# Nanobody variants against a Pseudomonas DUF7673 domain-containing protein

The target is a DUF7673 domain-containing protein from Pseudomonas.

Target sequence: MKATLDPDTQHALELLLTTAQYDTEQGRVAASFLLSWWNDIDPPRFALTDVWVLNQELAQACAQLFSWLAVHHVPPDLLGFRVPFEALASAWRDRV

Starting nanobody, numbered sequentially along the chain: EVQLVESGGGLVQAGGSLRLSCVASGIISPDALMAWYRQPPGNERDWVATILGELTNYADSVKGRFTVSRDNAKNTLYLQMNSLEPEDTATYYCWDLRHQIWGQGTLVTVSS

The predicted pose of the binder on its target:
Amino acid sequence: MKATLDPDTQHALELLLTTAQYDTEQGRVAASFLLSWWNDIDPPRFALTDVWVLNQELAQACAQLFSWLAVHHVPPDLLGFRVPFEALASAWRDRV
Amino acid sequence: EVQLVESGGGLVQAGGSLRLSCVASGIISPDALMAWYRQPPGNERDWVATILGELTNYADSVKGRFTVSRDNAKNTLYLQMNSLEPEDTATYYCWDLRHQIWGQGTLVTVSS
Repeated sequence: MKATLDPDTQHALELLLTTAQYDTEQGRVAASFLLSWWNDIDPPRFALTDVWVLNQELAQACAQLFSWLAVHHVPPDLLGFRVPFEALASAWRDRV
Repeated sequence: EVQLVESGGGLVQAGGSLRLSCVASGIISPDALMAWYRQPPGNERDWVATILGELTNYADSVKGRFTVSRDNAKNTLYLQMNSLEPEDTATYYCWDLRHQIWGQGTLVTVSS
């Protein structure tokens, strides 16, 4: 059974994924945030103040996604994002 | 519309080499995250390699034998496969994070 995202949370997730696909400081922080949700083995270290690296739009996307997570206890796998998160973890493994 | 087309698969003896290509039709972001996956017959699709900018990572089973690279000018992702083993037999797919799309796949068969 898969949960579904509302459009605003879907957009926030997609924006963070789009940012995380690049080897930039914002990309690293976005990846670290997302991978902290996904888990598991050797999860990245994410400090709340890391969001200060992000521009306002990206920081707001993190807030949107976190608000969703606080209510819906669903991992990305059950939302159909397993492949994107696997790819993200493989790309950033030693750098987040 | 963006499409990914893999090529370069075929039949090769164990110990041999193949170079796979994945050509993107349409606009693909340079240096963006792309990956190779493979699906052995009767099995699930497994991660093989990922490239992000100049950073590369590989599944343990292919490390040292496979090399991922890309040519942004040609919108092409490559997978150089050396020292091929029968267990490398699979349909190989490229994948693009931005569009979350797969290619059609290219079959690699490694005979003993």

All structures and binding outcomes here are computed predictions, and none has been measured experimentally.

## Isoleucine in place of Leu55

Isoleucine at binder position 55, in CDR2, is predicted to be beneficial and is carried forward. Leucine rests against target Arg95, whereas isoleucine only grazes it and target Asp23. The gains lie nearby: binder Trp47 meets target Arg93, binder Tyr58 hydrogen-bonds to Arg93 through its backbone, and binder Asn57 bonds to the backbone of target Ala91. Binder Thr50 loses its hydrogen bond to target Ser90. The β-branched side chain may help by repositioning the loop.

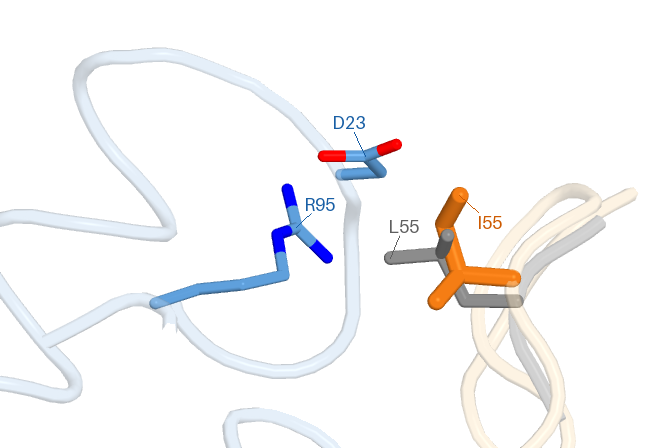
Isoleucine (orange) in place of binder Leu55 (gray), with target Asp23 and Arg95 (blue). Here and below, any dashes link polar atoms that lie close in one sampled model; the text follows the consensus of the predictions, so the two can differ.

## Proline in place of Ala32

With proline at binder position 32, in CDR1, predicted binding is much weaker than for the best design so far. Alanine lies against target Gln21 and Tyr22, but the variant has no reliable modelled placement, so contacts cannot explain the loss. Proline restricts the backbone, which may be costly in this particular sequence context.

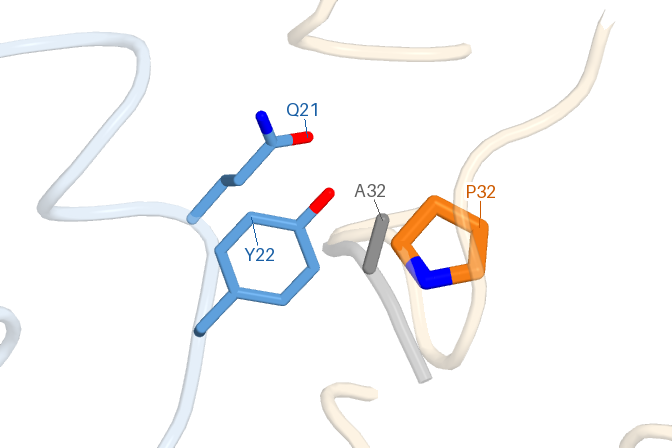
Proline in place of binder Ala32, overlaid on the earlier pose beside target Gln21 and Tyr22.

## Methionine in place of Leu52

Methionine at binder position 52, in CDR2, is predicted to strengthen binding and joins Ile55 in the best design so far. Like leucine, it touches target Gln21, Tyr22, Asp23, Ala91 and Trp92. Binder Tyr37 gains a hydrogen bond to target Glu86, and binder Thr50 recovers its bond to target Ser90. Binder Asn57 loses its bond to target Ala91, and binder Arg98 eases away from target Gln21. A flexible, unbranched side chain may let the surrounding interface settle better.

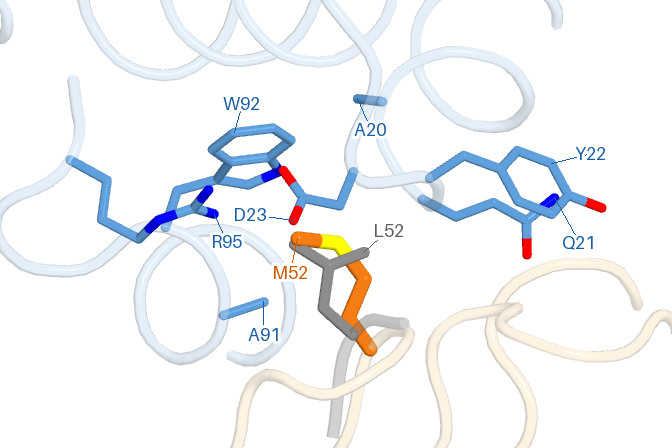
Methionine in place of binder Leu52, among target Gln21, Tyr22, Asp23, Ala91 and Trp92.

## Valine in place of Pro30, tyrosine in place of Leu33, threonine in place of Ile55

Together, binder Val30, Tyr33 and Thr55 are predicted to be strongly deleterious, and the complex cannot be modelled with confidence. Pro30 only brushes target Tyr22, and Ile55 now leans on target Arg95. Leu33 is more deeply engaged, with a backbone hydrogen bond to target Gln21 and its side chain among target Ala87, Leu88 and Ala91. Tyrosine may crowd that site, though its effect is not isolated.

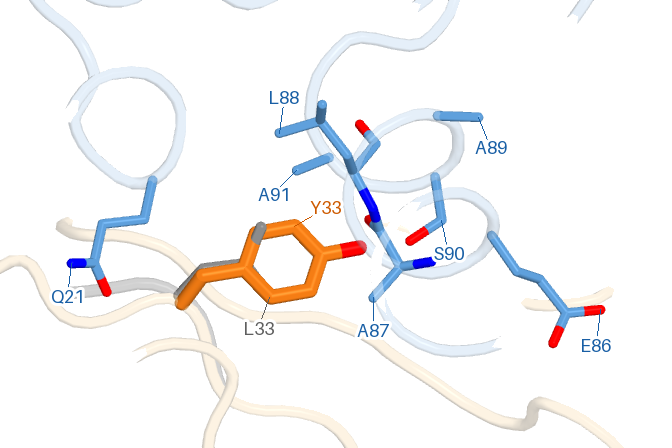
Tyrosine in place of binder Leu33, overlaid on the earlier pose near target Gln21, Ala87, Leu88 and Ala91.

## Threonine in place of Leu97

Predicted affinity is far lower with threonine at binder position 97, in CDR3. Leucine spans target Gln21 and Pro84, while the shorter, more polar threonine keeps only Pro84. Binder Trp95 also loses target Ala87. Binder Lys63 moves away from the like-charged target Arg93, but any relief is outweighed. Position 97 appears to need nonpolar reach.

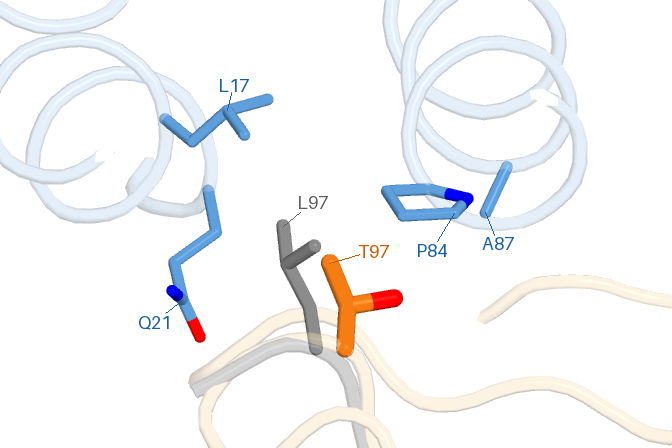
Threonine in place of binder Leu97, with target Leu17, Gln21, Pro84 and Ala87.

## Leucine in place of Asp31, aspartate in place of Ala32, phenylalanine in place of Ile55

The variant with binder Leu31, Asp32 and Phe55 is predicted to weaken binding greatly. Beforehand, Asp31 skims target Gln21 and Tyr22, Ala32 sits against Tyr22, and Ile55 against target Arg95. No dependable pose remains. A charge beside the tyrosine ring or extra bulk at position 55 could be responsible, but the mutations cannot be separated.

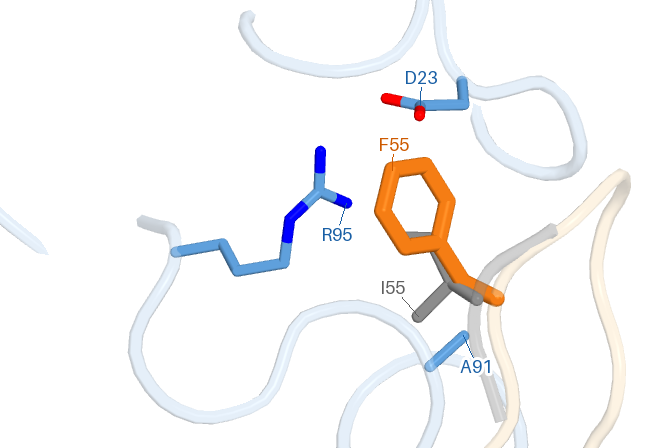
Phenylalanine in place of binder Ile55, overlaid on the earlier pose near target Asp23, Ala91 and Arg95.

## Histidine in place of Ala32, asparagine in place of Leu33, tyrosine in place of Arg98

Binder His32, Asn33 and Tyr98 are predicted to be highly damaging in combination, leaving the nanobody's placement uncertain. Histidine adds bulk where alanine meets target Tyr22, and asparagine brings a polar amide to the nonpolar site that Leu33 fills. Arg98, in CDR3, has only marginal contact with target Thr18, Gln21 and Tyr22. Losing the leucine is a plausible but unproven cause.

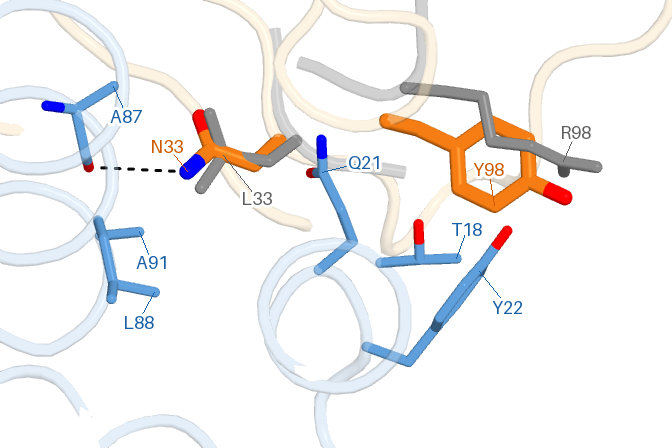
Asparagine in place of binder Leu33 and tyrosine in place of Arg98, with target Thr18, Gln21, Tyr22, Ala87, Leu88 and Ala91.

## Glycine in place of Asn57

Glycine at binder position 57, in CDR2, is predicted to be deleterious. Asparagine hydrogen-bonds to the backbone of target Ser90, which glycine hardly reaches. Binder Leu33 and Thr50 both lose target Ala91. Closer contact between binder Tyr37 and target Glu86 does not compensate, nor does separating binder Lys63 from target Arg93. The amide probably anchors CDR2 to this helix.

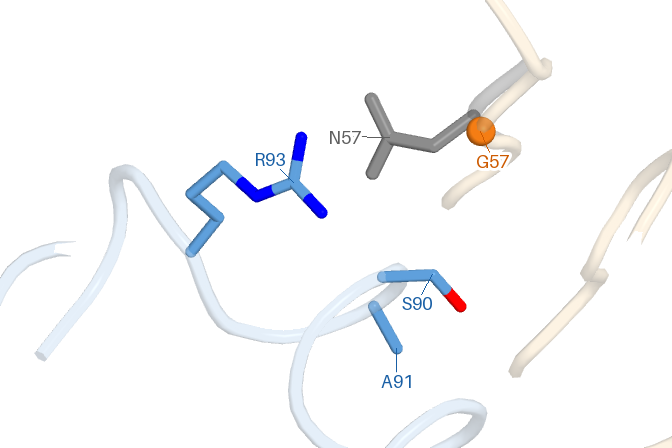
Glycine in place of binder Asn57, with target Ser90, Ala91 and Arg93.

## Tryptophan in place of Met52, glutamine in place of Ile55, tyrosine in place of Arg98

Predicted binding is far weaker with binder Trp52, Gln55 and Tyr98, and no credible arrangement of the complex emerges. Met52 is bordered by target residues 21 to 23, Ala91 and Trp92, so a rigid indole may not fit. The variant also replaces Ile55 beside target Arg95 and the lightly engaged Arg98, leaving the cause unresolved.

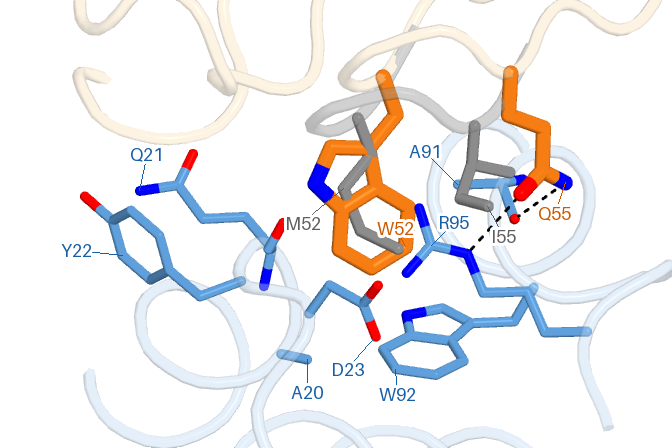
Tryptophan in place of binder Met52 and glutamine in place of Ile55, near target Tyr22, Asp23, Trp92 and Arg95.

## Valine in place of Ala32, phenylalanine in place of Thr50, aspartate in place of Ile55

Combining binder Val32, Phe50 and Asp55 is predicted to be severely deleterious. Thr50, in CDR2, hydrogen-bonds to target Ser90 and rests on target Ala91; phenylalanine is larger and lacks the hydroxyl. Valine enlarges the side chain facing target Tyr22. Aspartate could in principle pair with target Arg95, but without a trustworthy pose no individual effect can be judged.

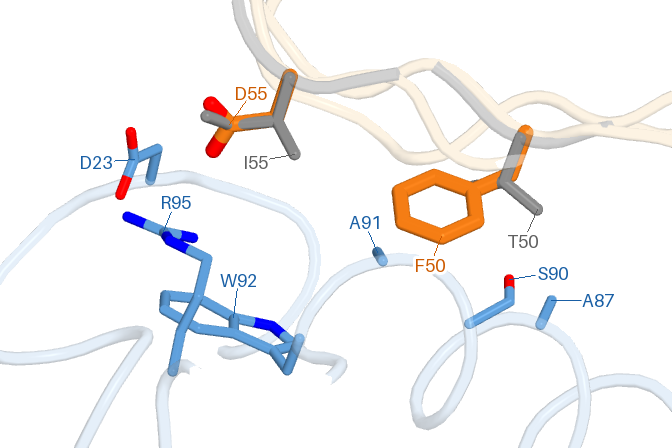
Phenylalanine in place of binder Thr50 and aspartate in place of Ile55, overlaid on the earlier pose near target Ser90, Ala91 and Arg95.

## Glutamate in place of Arg98

Glutamate at binder position 98 is predicted to be advantageous, and this variant becomes the best design so far. Arginine lightly touches target Thr18, Gln21 and Tyr22, and glutamate similarly grazes the latter two. Elsewhere, binder Gln100 gains a hydrogen bond to target Glu14, and binder Tyr37 settles against target Glu86. The charge reversal may help CDR3 seat itself, although the residue's own contacts do not explain the gain.

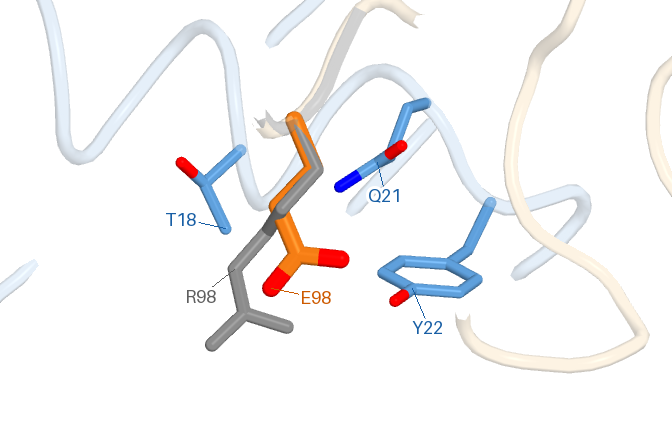
Glutamate in place of binder Arg98, with target Thr18, Gln21 and Tyr22.

## Leucine in place of Pro30, tyrosine in place of Asp31, proline in place of Ala32

Predicted affinity is higher with binder Leu30, Tyr31 and Pro32, and all three are carried forward. Position 30 has no stable target contact before or after, and position 31 remains peripheral. Pro32 lies against target Gln21 as well as the Tyr22 that alanine touches. Binder Leu97 reaches target Leu17, while binder Glu98 meets target Thr18 and hydrogen-bonds to Gln21. In exchange, binder Ser29 loses Tyr22, including its hydrogen bond, and binder Leu33 loses target Ala87.

Pro32 alone was predicted to be very damaging in an earlier background, so its effect appears to depend on context. Removing Pro30 may let the loop accommodate it, but Tyr31, Met52 and Glu98 also distinguish the two variants.

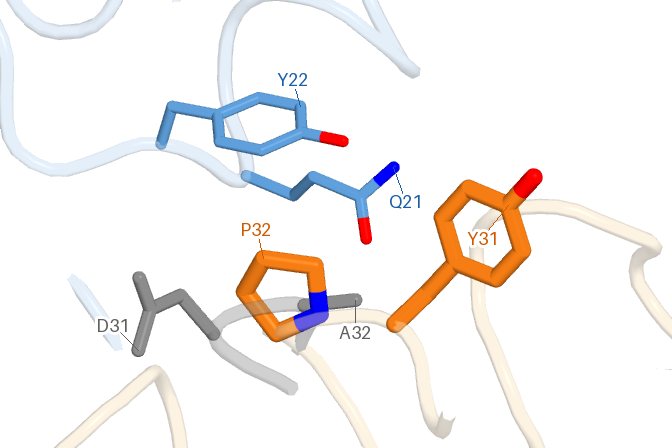
Tyrosine in place of binder Asp31 and proline in place of Ala32, beside target Gln21 and Tyr22.

## Alanine in place of Tyr31, tyrosine in place of Leu33, threonine in place of Tyr58

Binder Ala31, Tyr33 and Thr58 are together predicted to weaken binding sharply, and the model finds no convincing pose. Tyr31 only skirts target Gln21 and Tyr22, and Tyr58 target Arg93, whereas Leu33 nestles against target Gln21, Leu88 and Ala91. Every variant replacing Leu33 fares badly, suggesting that it matters, though each carries other mutations.

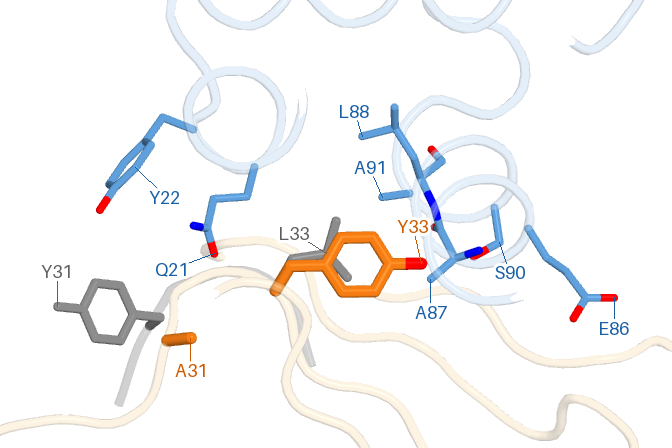
Alanine in place of binder Tyr31 and tyrosine in place of Leu33, overlaid on the earlier pose near target Gln21, Tyr22, Leu88 and Ala91.

## Lysine in place of Glu98

Lysine at binder position 98 is predicted to be very damaging. Glutamate contacts target Thr18 and hydrogen-bonds to target Gln21, while lysine scarcely meets either. Binder Gln100 loses its bond to target Glu14, binder Leu97 loses target Leu17, and binder Tyr37 loosens from target Glu86, although binder Leu33 regains target Ala87. Alongside the arginine result, this suggests that a hydrogen-bond acceptor suits the position better than a long cationic side chain.

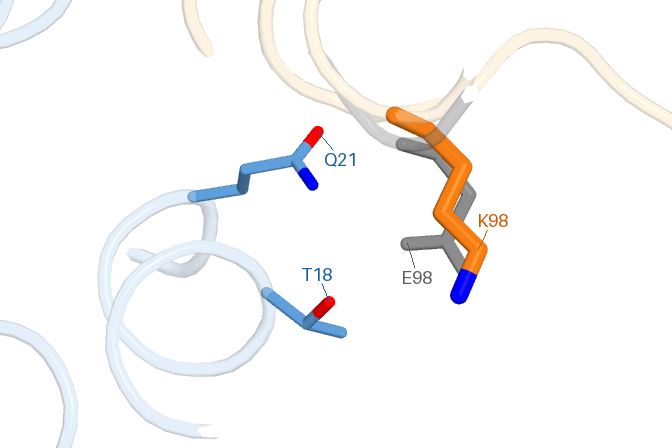
Lysine in place of binder Glu98, with target Thr18 and Gln21.

## Glutamate in place of Tyr58

Glutamate at binder position 58, in CDR2, is predicted to be neutral and is not retained. Tyrosine has slight contact with target Arg93, and glutamate forms no lasting contact despite its complementary charge. Binder Arg45 gains a backbone hydrogen bond to target Arg82, while binder Gln100 loses target Pro84. The side chain at 58 seems to contribute little.

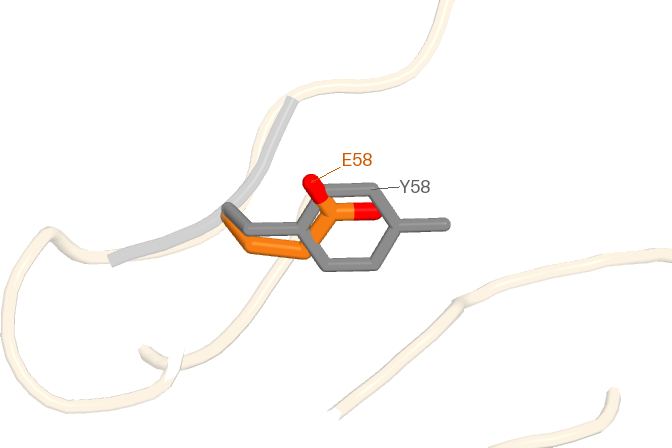
Glutamate in place of binder Tyr58, with no target residue close enough to draw.

## Tryptophan in place of Gln100

Predicted binding is weaker with tryptophan at binder position 100, in CDR3. Glutamine hydrogen-bonds to target Glu14 and lies against target Pro84. Tryptophan keeps Pro84 and adds target Phe81 but gives up the bond, and binder Leu33 loses target Ala91. The polar contact appears to be worth more than added aromatic surface.

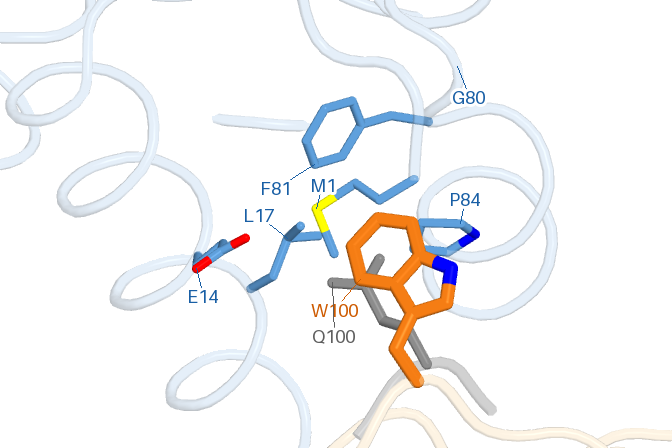
Tryptophan in place of binder Gln100, near target Glu14, Phe81 and Pro84.

## Phenylalanine in place of Met52

Phenylalanine at binder position 52 is predicted to weaken binding. Methionine here touches target Gln21, Ala91 and Trp92, and the ring adds target Tyr22 and Asp23. Binder Tyr31 also closes on Gln21, and binder Leu33 on target Ala87. However, Leu33 loses its backbone hydrogen bond to Gln21, and binder Tyr37 loosens from target Glu86. The rigid ring may gain local contact by displacing more valuable interactions.

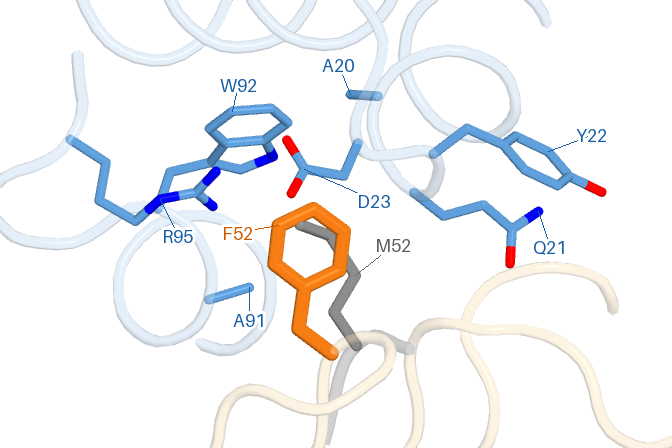
Phenylalanine in place of binder Met52, among target Gln21, Tyr22, Asp23, Ala91 and Trp92.

## The best design and what the predictions favor

The best design overall carries Leu30, Tyr31, Pro32, Met52, Ile55 and Glu98. Its predicted binding is far stronger than that of the starting nanobody, and its interface is modelled with confidence.

Final sequence: EVQLVESGGGLVQAGGSLRLSCVASGIISLYPLMAWYRQPPGNERDWVATIMGEITNYADSVKGRFTVSRDNAKNTLYLQMNSLEPEDTATYYCWDLEHQIWGQGTLVTVSS

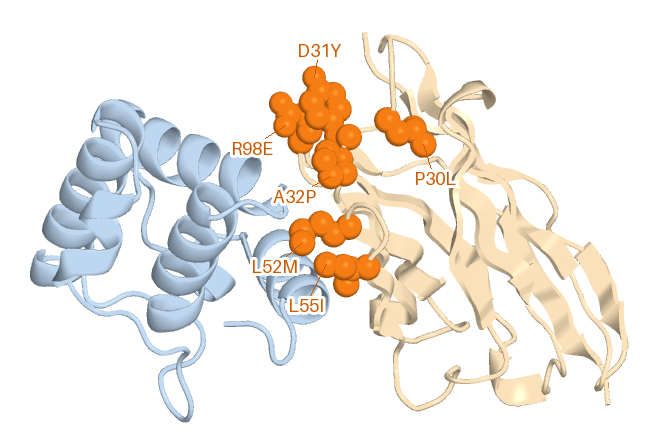
The final complex, with the target pale blue, the binder pale orange and side chains that differ from the start as orange spheres.

The predictions favor a nonpolar core across two mainly helical target stretches, Glu14 to Tyr22 and Val83 to Trp92. Binder Leu33 covers target Leu88 and Ala91, and its backbone bonds to target Gln21. Binder position 97 favors leucine's reach to target Leu17, Gln21 and Pro84, and position 52 favors flexible methionine beside target Trp92. Binder Ile55 meets target Arg95, while binder Pro32 suits target Gln21 and Tyr22 in the final sequence context. Binder Tyr37, Trp47, Trp95 and Trp102 line the target helix from Val83 to Ser90, but are never varied.

Around this core, the predictions favor specific hydrogen bonds: binder Asn57 and Thr50 to target Ser90, binder Glu98 to target Gln21, binder Gln100 to target Glu14, and binder Tyr37 to target Glu86. They disfavor positive charge at binder position 98, shortened side chains at 57 and 97, and, less certainly, replacing Leu33. Aromatic rings at 52 and 100 are also best avoided, since their extra contact comes with lost hydrogen bonds and weaker predicted binding.